The target is a DUF4296 domain-containing protein from Ignavibacteria.

Target sequence: MNRFSFKFLFPLLMITSYILSSCSEEEVIPEENFIHIYVDLMIAQDTTRVNPLPLDSLKEIVFTKHNITSELYDKTIAKYNSLPEAWEEFFEKAIAYLEELKTKKD

Starting nanobody, numbered sequentially along the chain: QVQLVESGGGLVQAGGSLRLSCAASGYTSGLVDMGWYRQAPGKERELVAGIRILTGKTYYADSVKGRFTISRDNAKNTVYLQMNSLKPEDTAVYYCAARRDPLSTSYYWGQGTQVTVSS

All structures and binding effects here are computed, and none of these binders has been made or tested.

Q: The first round combines Y27R, L54M, R100Q and L103K. Binder Y27 rests on target P84, L54 on M42, I95 and L98, R100 on W87, and L103 on L41, K59, F63 and Y73. Is the variant predicted to bind more strongly or weakly than the starting design, our reference?

A: More weakly, with no reliable placement on the target. Lysine in the largely hydrophobic site of L103 is a plausible cause, but the four mutations cannot be separated.

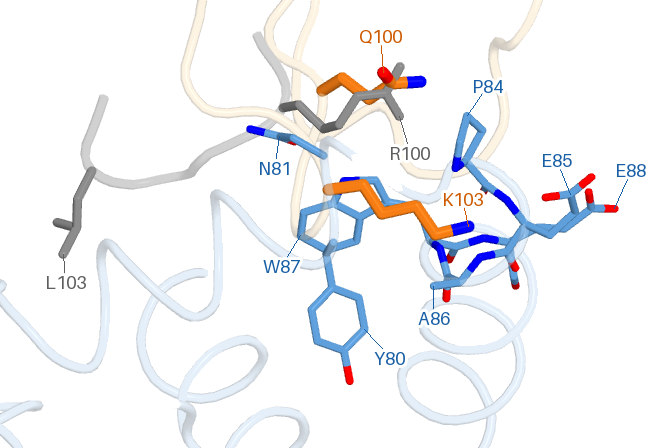
L103K and R100Q overlaid on the reference pose, with target P84, W87 and E88; old side chains are gray, new ones orange and target residues blue. Only one of the repeated predictions is pictured each time, with dashes for its possible hydrogen bonds; a bond that most other predictions lack is treated as absent in the text.

Q: Binder S29 touches target E88, K57 lies against target D46 and hydrogen-bonds to its backbone, and I53 and T105 lack steady contacts. How do S29N, I53L, K57R and T105Y change predicted affinity?

A: They probably raise it, and this becomes the reference. Binder Y105 now reaches target L55, and binder L54 gains target Y38. R57 keeps the lysine's contacts, though near the positive target R49, while N29 only grazes the target and binder L53 stays clear. Added packing may explain the gain, but no single mutation can be credited.

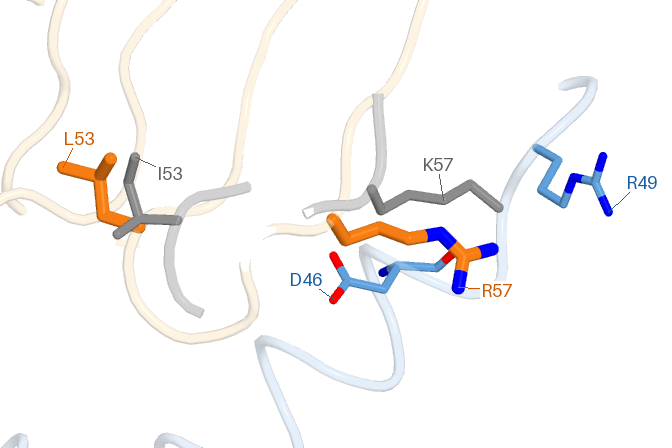
K57R and I53L, with target D46 and R49.

Q: In CDR2, R52 forms a salt bridge with target D46. Is R52M likely to reinforce the interaction?

A: No, it likely undermines it, and the pose becomes uncertain. Methionine is long but neutral, so the lost charge pair is the probable cause.

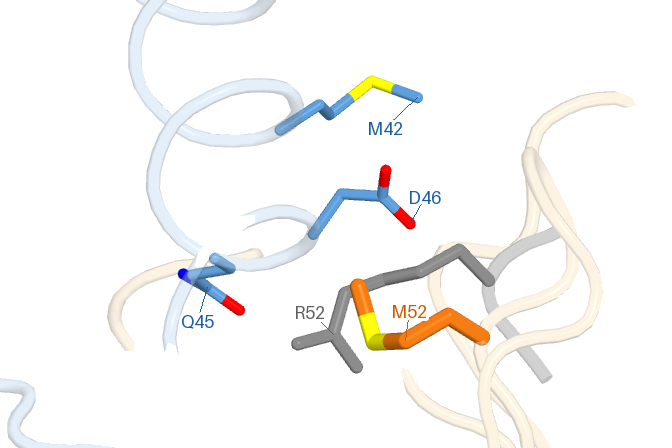
R52M, with target M42, Q45 and D46.

Q: Binder Y27 contacts target N81 and the L83 backbone, R52 pairs with D46, R99 hydrogen-bonds to Q45, and Y105 touches L55. With Y27Q, R52I, R99D and Y105N, is modelled binding stronger or weaker?

A: Much weaker, with no dependable pose. Losing the salt bridge probably contributes, and the other mutations may add to the damage.

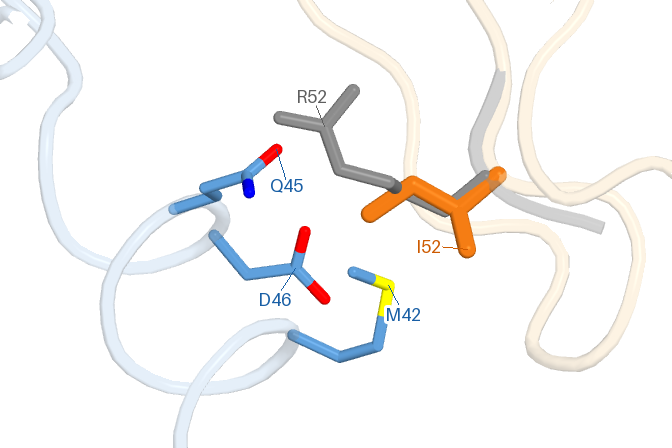
R52I overlaid on the reference pose, with target M42, Q45 and D46.

Q: In CDR1, N29 only brushes target E85, W87 and E88. What does N29A do to computed affinity?

A: It probably raises it, and the mutation is carried forward. Alanine makes similarly faint contacts, with target P84, W87 and E88, so these do not explain the gain.

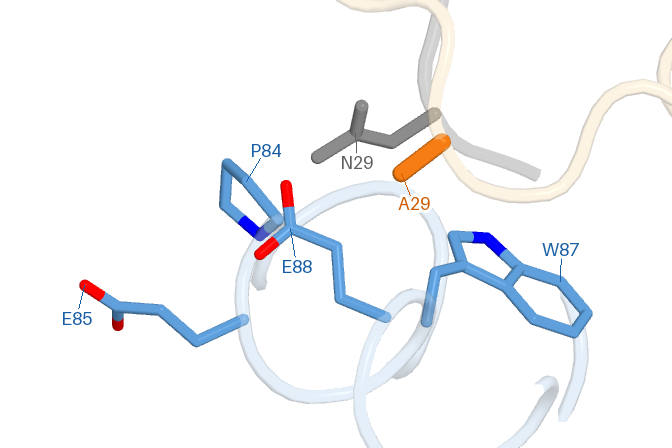
N29A, with target P84, E85, W87 and E88.

Q: Binder R52 and R57 engage target D46, L54 covers Y38, M42, F91, A94 and I95, and L103 sits against L41, K59, F63 and Y73. Are R52D, L54I, R57K and L103V likely to reinforce binding?

A: No, they likely undermine it severely, and the model finds no convincing pose. D52 would face another negative charge, and isoleucine and valine may fit the leucine sites poorly, though none is isolated here.

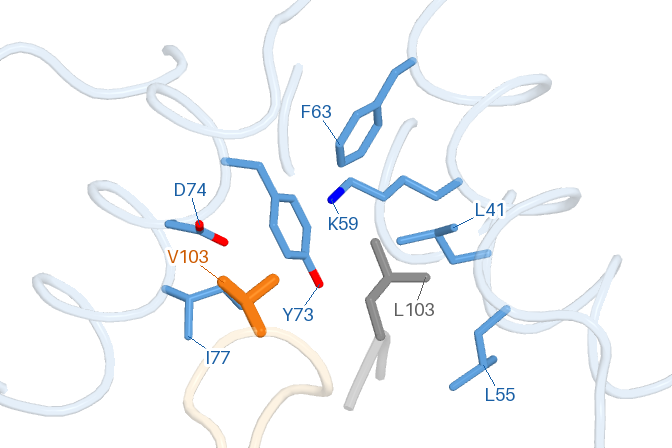
L103V overlaid on the reference pose, with target L41, K59, F63 and Y73.

Q: In CDR3, Y105 lies on target L55 and hydrogen-bonds to the backbone of target L53. Is the Y105D variant expected to be a stronger or weaker binder?

A: Weaker. Aspartate makes no lasting contact, and binder Y27 loses target N81, although binder D101 gains target I77. A short, charged side chain seems unable to replace the ring's reach and nonpolar surface.

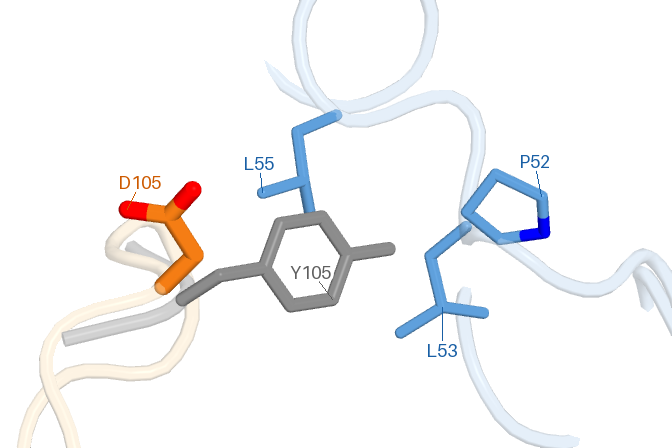
Y105D, with target P52, L53 and L55.

Q: V32, in CDR1, touches only target M42. How does V32F change predicted affinity?

A: It probably raises it greatly, giving a new reference. The ring spans target Y38, M42 and Q45. Binder R52 and T55 also gain M42, and L54 gains L98. Filling this space apparently outweighs the loss of binder R57's hydrogen bond, R100's contact with N81 and P102's with M42.

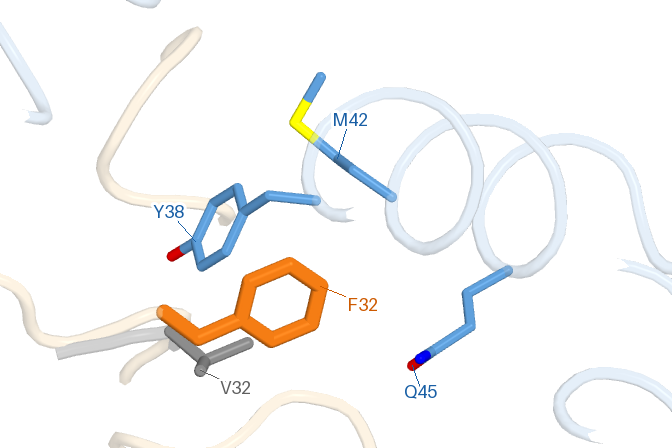
V32F, with target Y38, M42 and Q45.

Q: Binder R52 now rests on target M42 as well as pairing with D46. Is R52M likely to reinforce this interface?

A: No, it likely undermines it badly, leaving the placement unresolved. Even with F32 present, a nonpolar chain appears to be no substitute for the salt bridge.

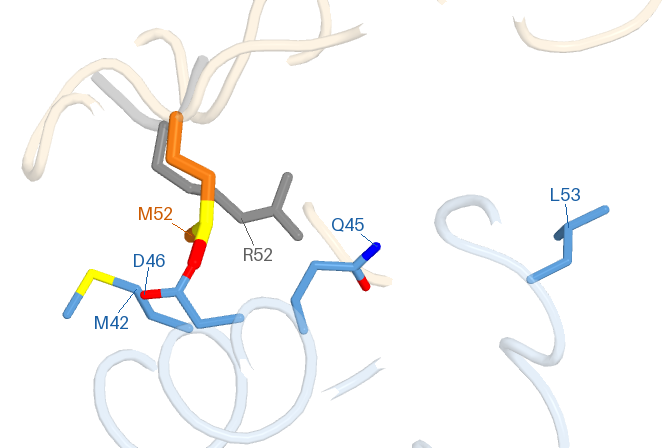
R52M, with target M42, Q45, D46 and L53.

Q: In CDR2, R57 lies against target D46. Does R57L make a stronger or weaker binder in the model?

A: Weaker. Leucine still touches D46, so the contacts offer no explanation. A positive charge may simply suit this acidic neighbor better.

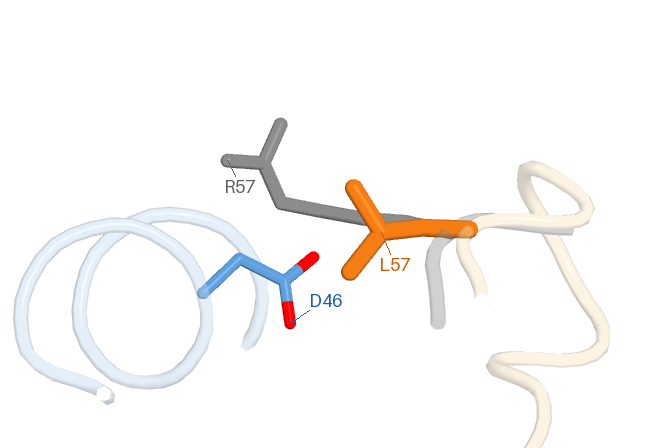
R57L, with target D46.

Q: G30, in CDR1, skims target Y38, W87 and F91. How does G30I affect expected affinity?

A: It probably lowers it sharply. Isoleucine meets target F91 and binder A29 gains W87, but binder D101 loses its packing on Y73. The bulk may shift the binder, or the loop may need glycine's flexibility.

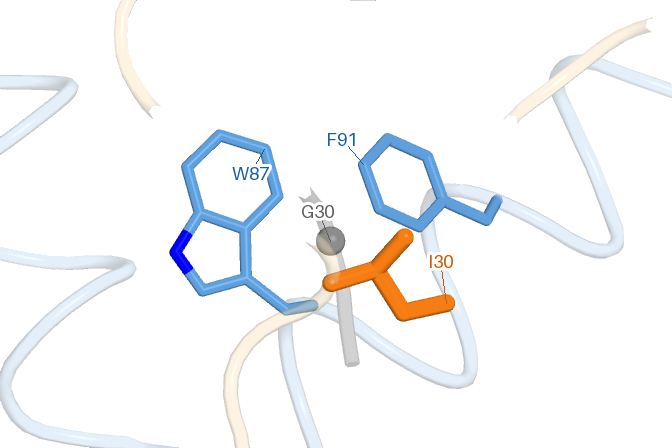
G30I, with target W87 and F91.

Q: In CDR1, Y27 leans on target W87 and hydrogen-bonds to the backbone of target L83. Is Y27F likely to reinforce the interaction?

A: No, it likely leaves it about as is, and the reference keeps tyrosine. Phenylalanine loses the hydrogen bond but contacts target N81 and W87, suggesting that the hydroxyl is dispensable.

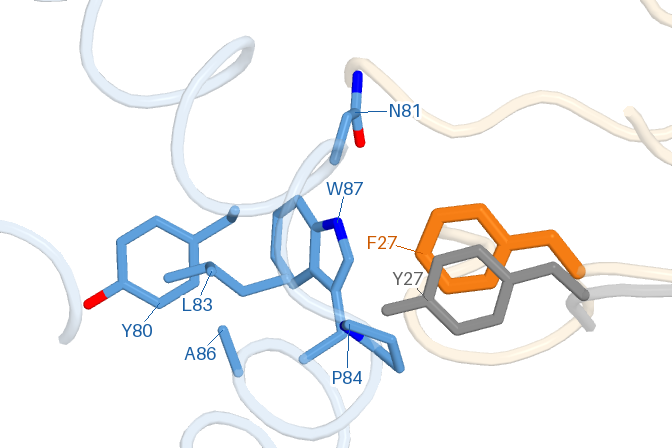
Y27F, with target N81, L83 and W87.

Q: In CDR3, D101 hydrogen-bonds to target Y73 and touches Y73 and I77, close to the like-charged target D74. Is D101R predicted to bind more strongly or weakly?

A: Far more weakly. Arginine forms a salt bridge with D74 and keeps I77, but the Y73 bond disappears. Binder P102 loses its backbone bond to target Q45, while binder L103 trades F63 and Y73 for A44 and Q45. The new charge pair seems to come at the cost of displacing the loop.

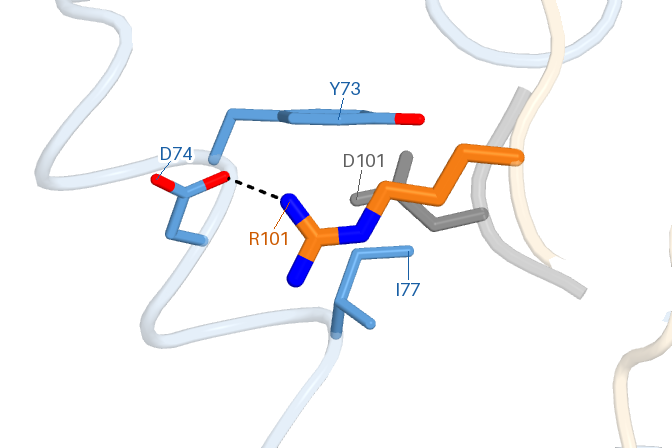
D101R, with target Y73, D74 and I77.

Q: Binder L31 grazes target Y38 and F91, and S104 grazes L55. R52 holds target M42 and D46, while P102 sits on Y38 and L41 and bonds to Q45 through its backbone. How do L31K, R52G, P102I and S104Y change computed affinity?

A: They probably lower it greatly, and no trustworthy pose emerges. Removing R52 could be enough, though replacing proline may also loosen CDR3.

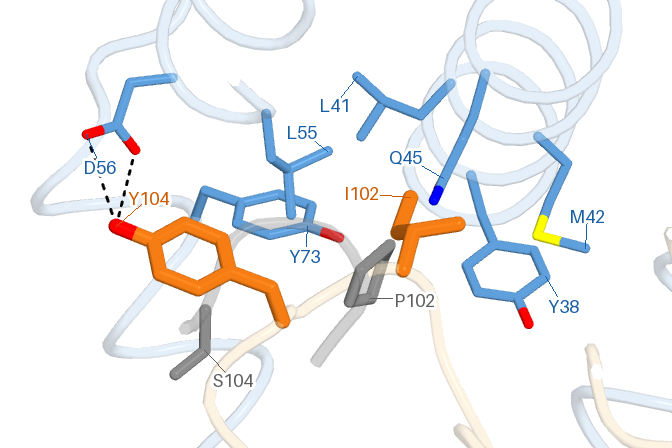
P102I and S104Y, with target Y38, L41, Q45 and L55.

Q: In CDR3, R100 lies against target W87. Is R100K likely to reinforce binding?

A: No, it likely undermines it. Lysine leaves W87 and only brushes target N81, although binder A29 picks up W87. Since the charge is unchanged, arginine's reach and flat end probably suit the tryptophan ring better.

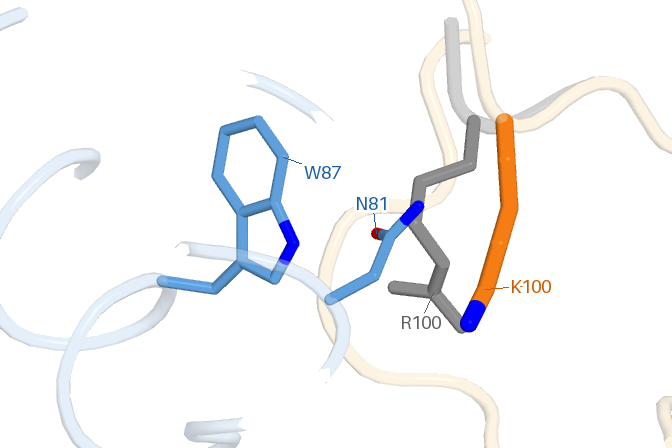
R100K, with target N81 and W87.

Q: Binder D101 contacts target Y73 and I77, with the negative D74 nearby. Is the D101G variant a stronger or weaker predicted binder?

A: Much weaker. Glycine scarcely touches target Y38 and I77. Binder R99 and Y105 lose their hydrogen bonds and R52 loses target M42, though R57 regains its bond to D46. Both replacements at 101 relieve the like-charge pairing yet fare badly, suggesting that aspartate's bond to Y73 helps position CDR3.

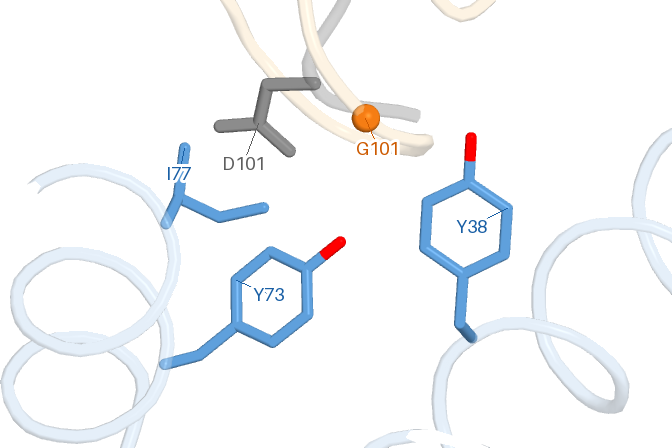
D101G, with target Y38, Y73 and I77.

The best design overall comes from the V32F round and carries S29A, V32F, I53L, K57R and T105Y. It has a confidently modelled interface and is predicted to bind far better than the start.

Final sequence: QVQLVESGGGLVQAGGSLRLSCAASGYTAGLFDMGWYRQAPGKERELVAGIRLLTGRTYYADSVKGRFTISRDNAKNTVYLQMNSLKPEDTAVYYCAARRDPLSYSYYWGQGTQVTVSS

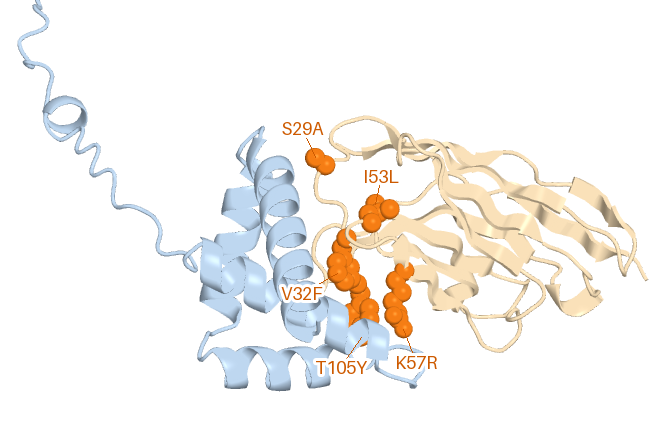
The final complex, with the target pale blue, the binder pale orange and side chains that differ from the start as orange spheres.

The predictions favor hydrophobic packing held in place by a few polar contacts. Target Y38 and M42 suit an aromatic ring at binder position 32. Binder L54 covers the patch around target F91 and I95, and P102 and L103 cover the one around L41, though these three are only changed in combinations. Target D46 calls for arginine at binder 52 and prefers it to leucine at 57. Target Y73 favors aspartate at binder 101, while Q45 takes hydrogen bonds from binder R99 and the P102 backbone.

Around the edges, the models favor tyrosine or phenylalanine at binder 27, alanine at 29, glycine at 30, arginine at 100 and tyrosine at 105. They advise against removing the charge at 52, putting a bulky branched residue at 30 or an acid at 105, and trading D101's hydrogen bond for a salt bridge with target D74.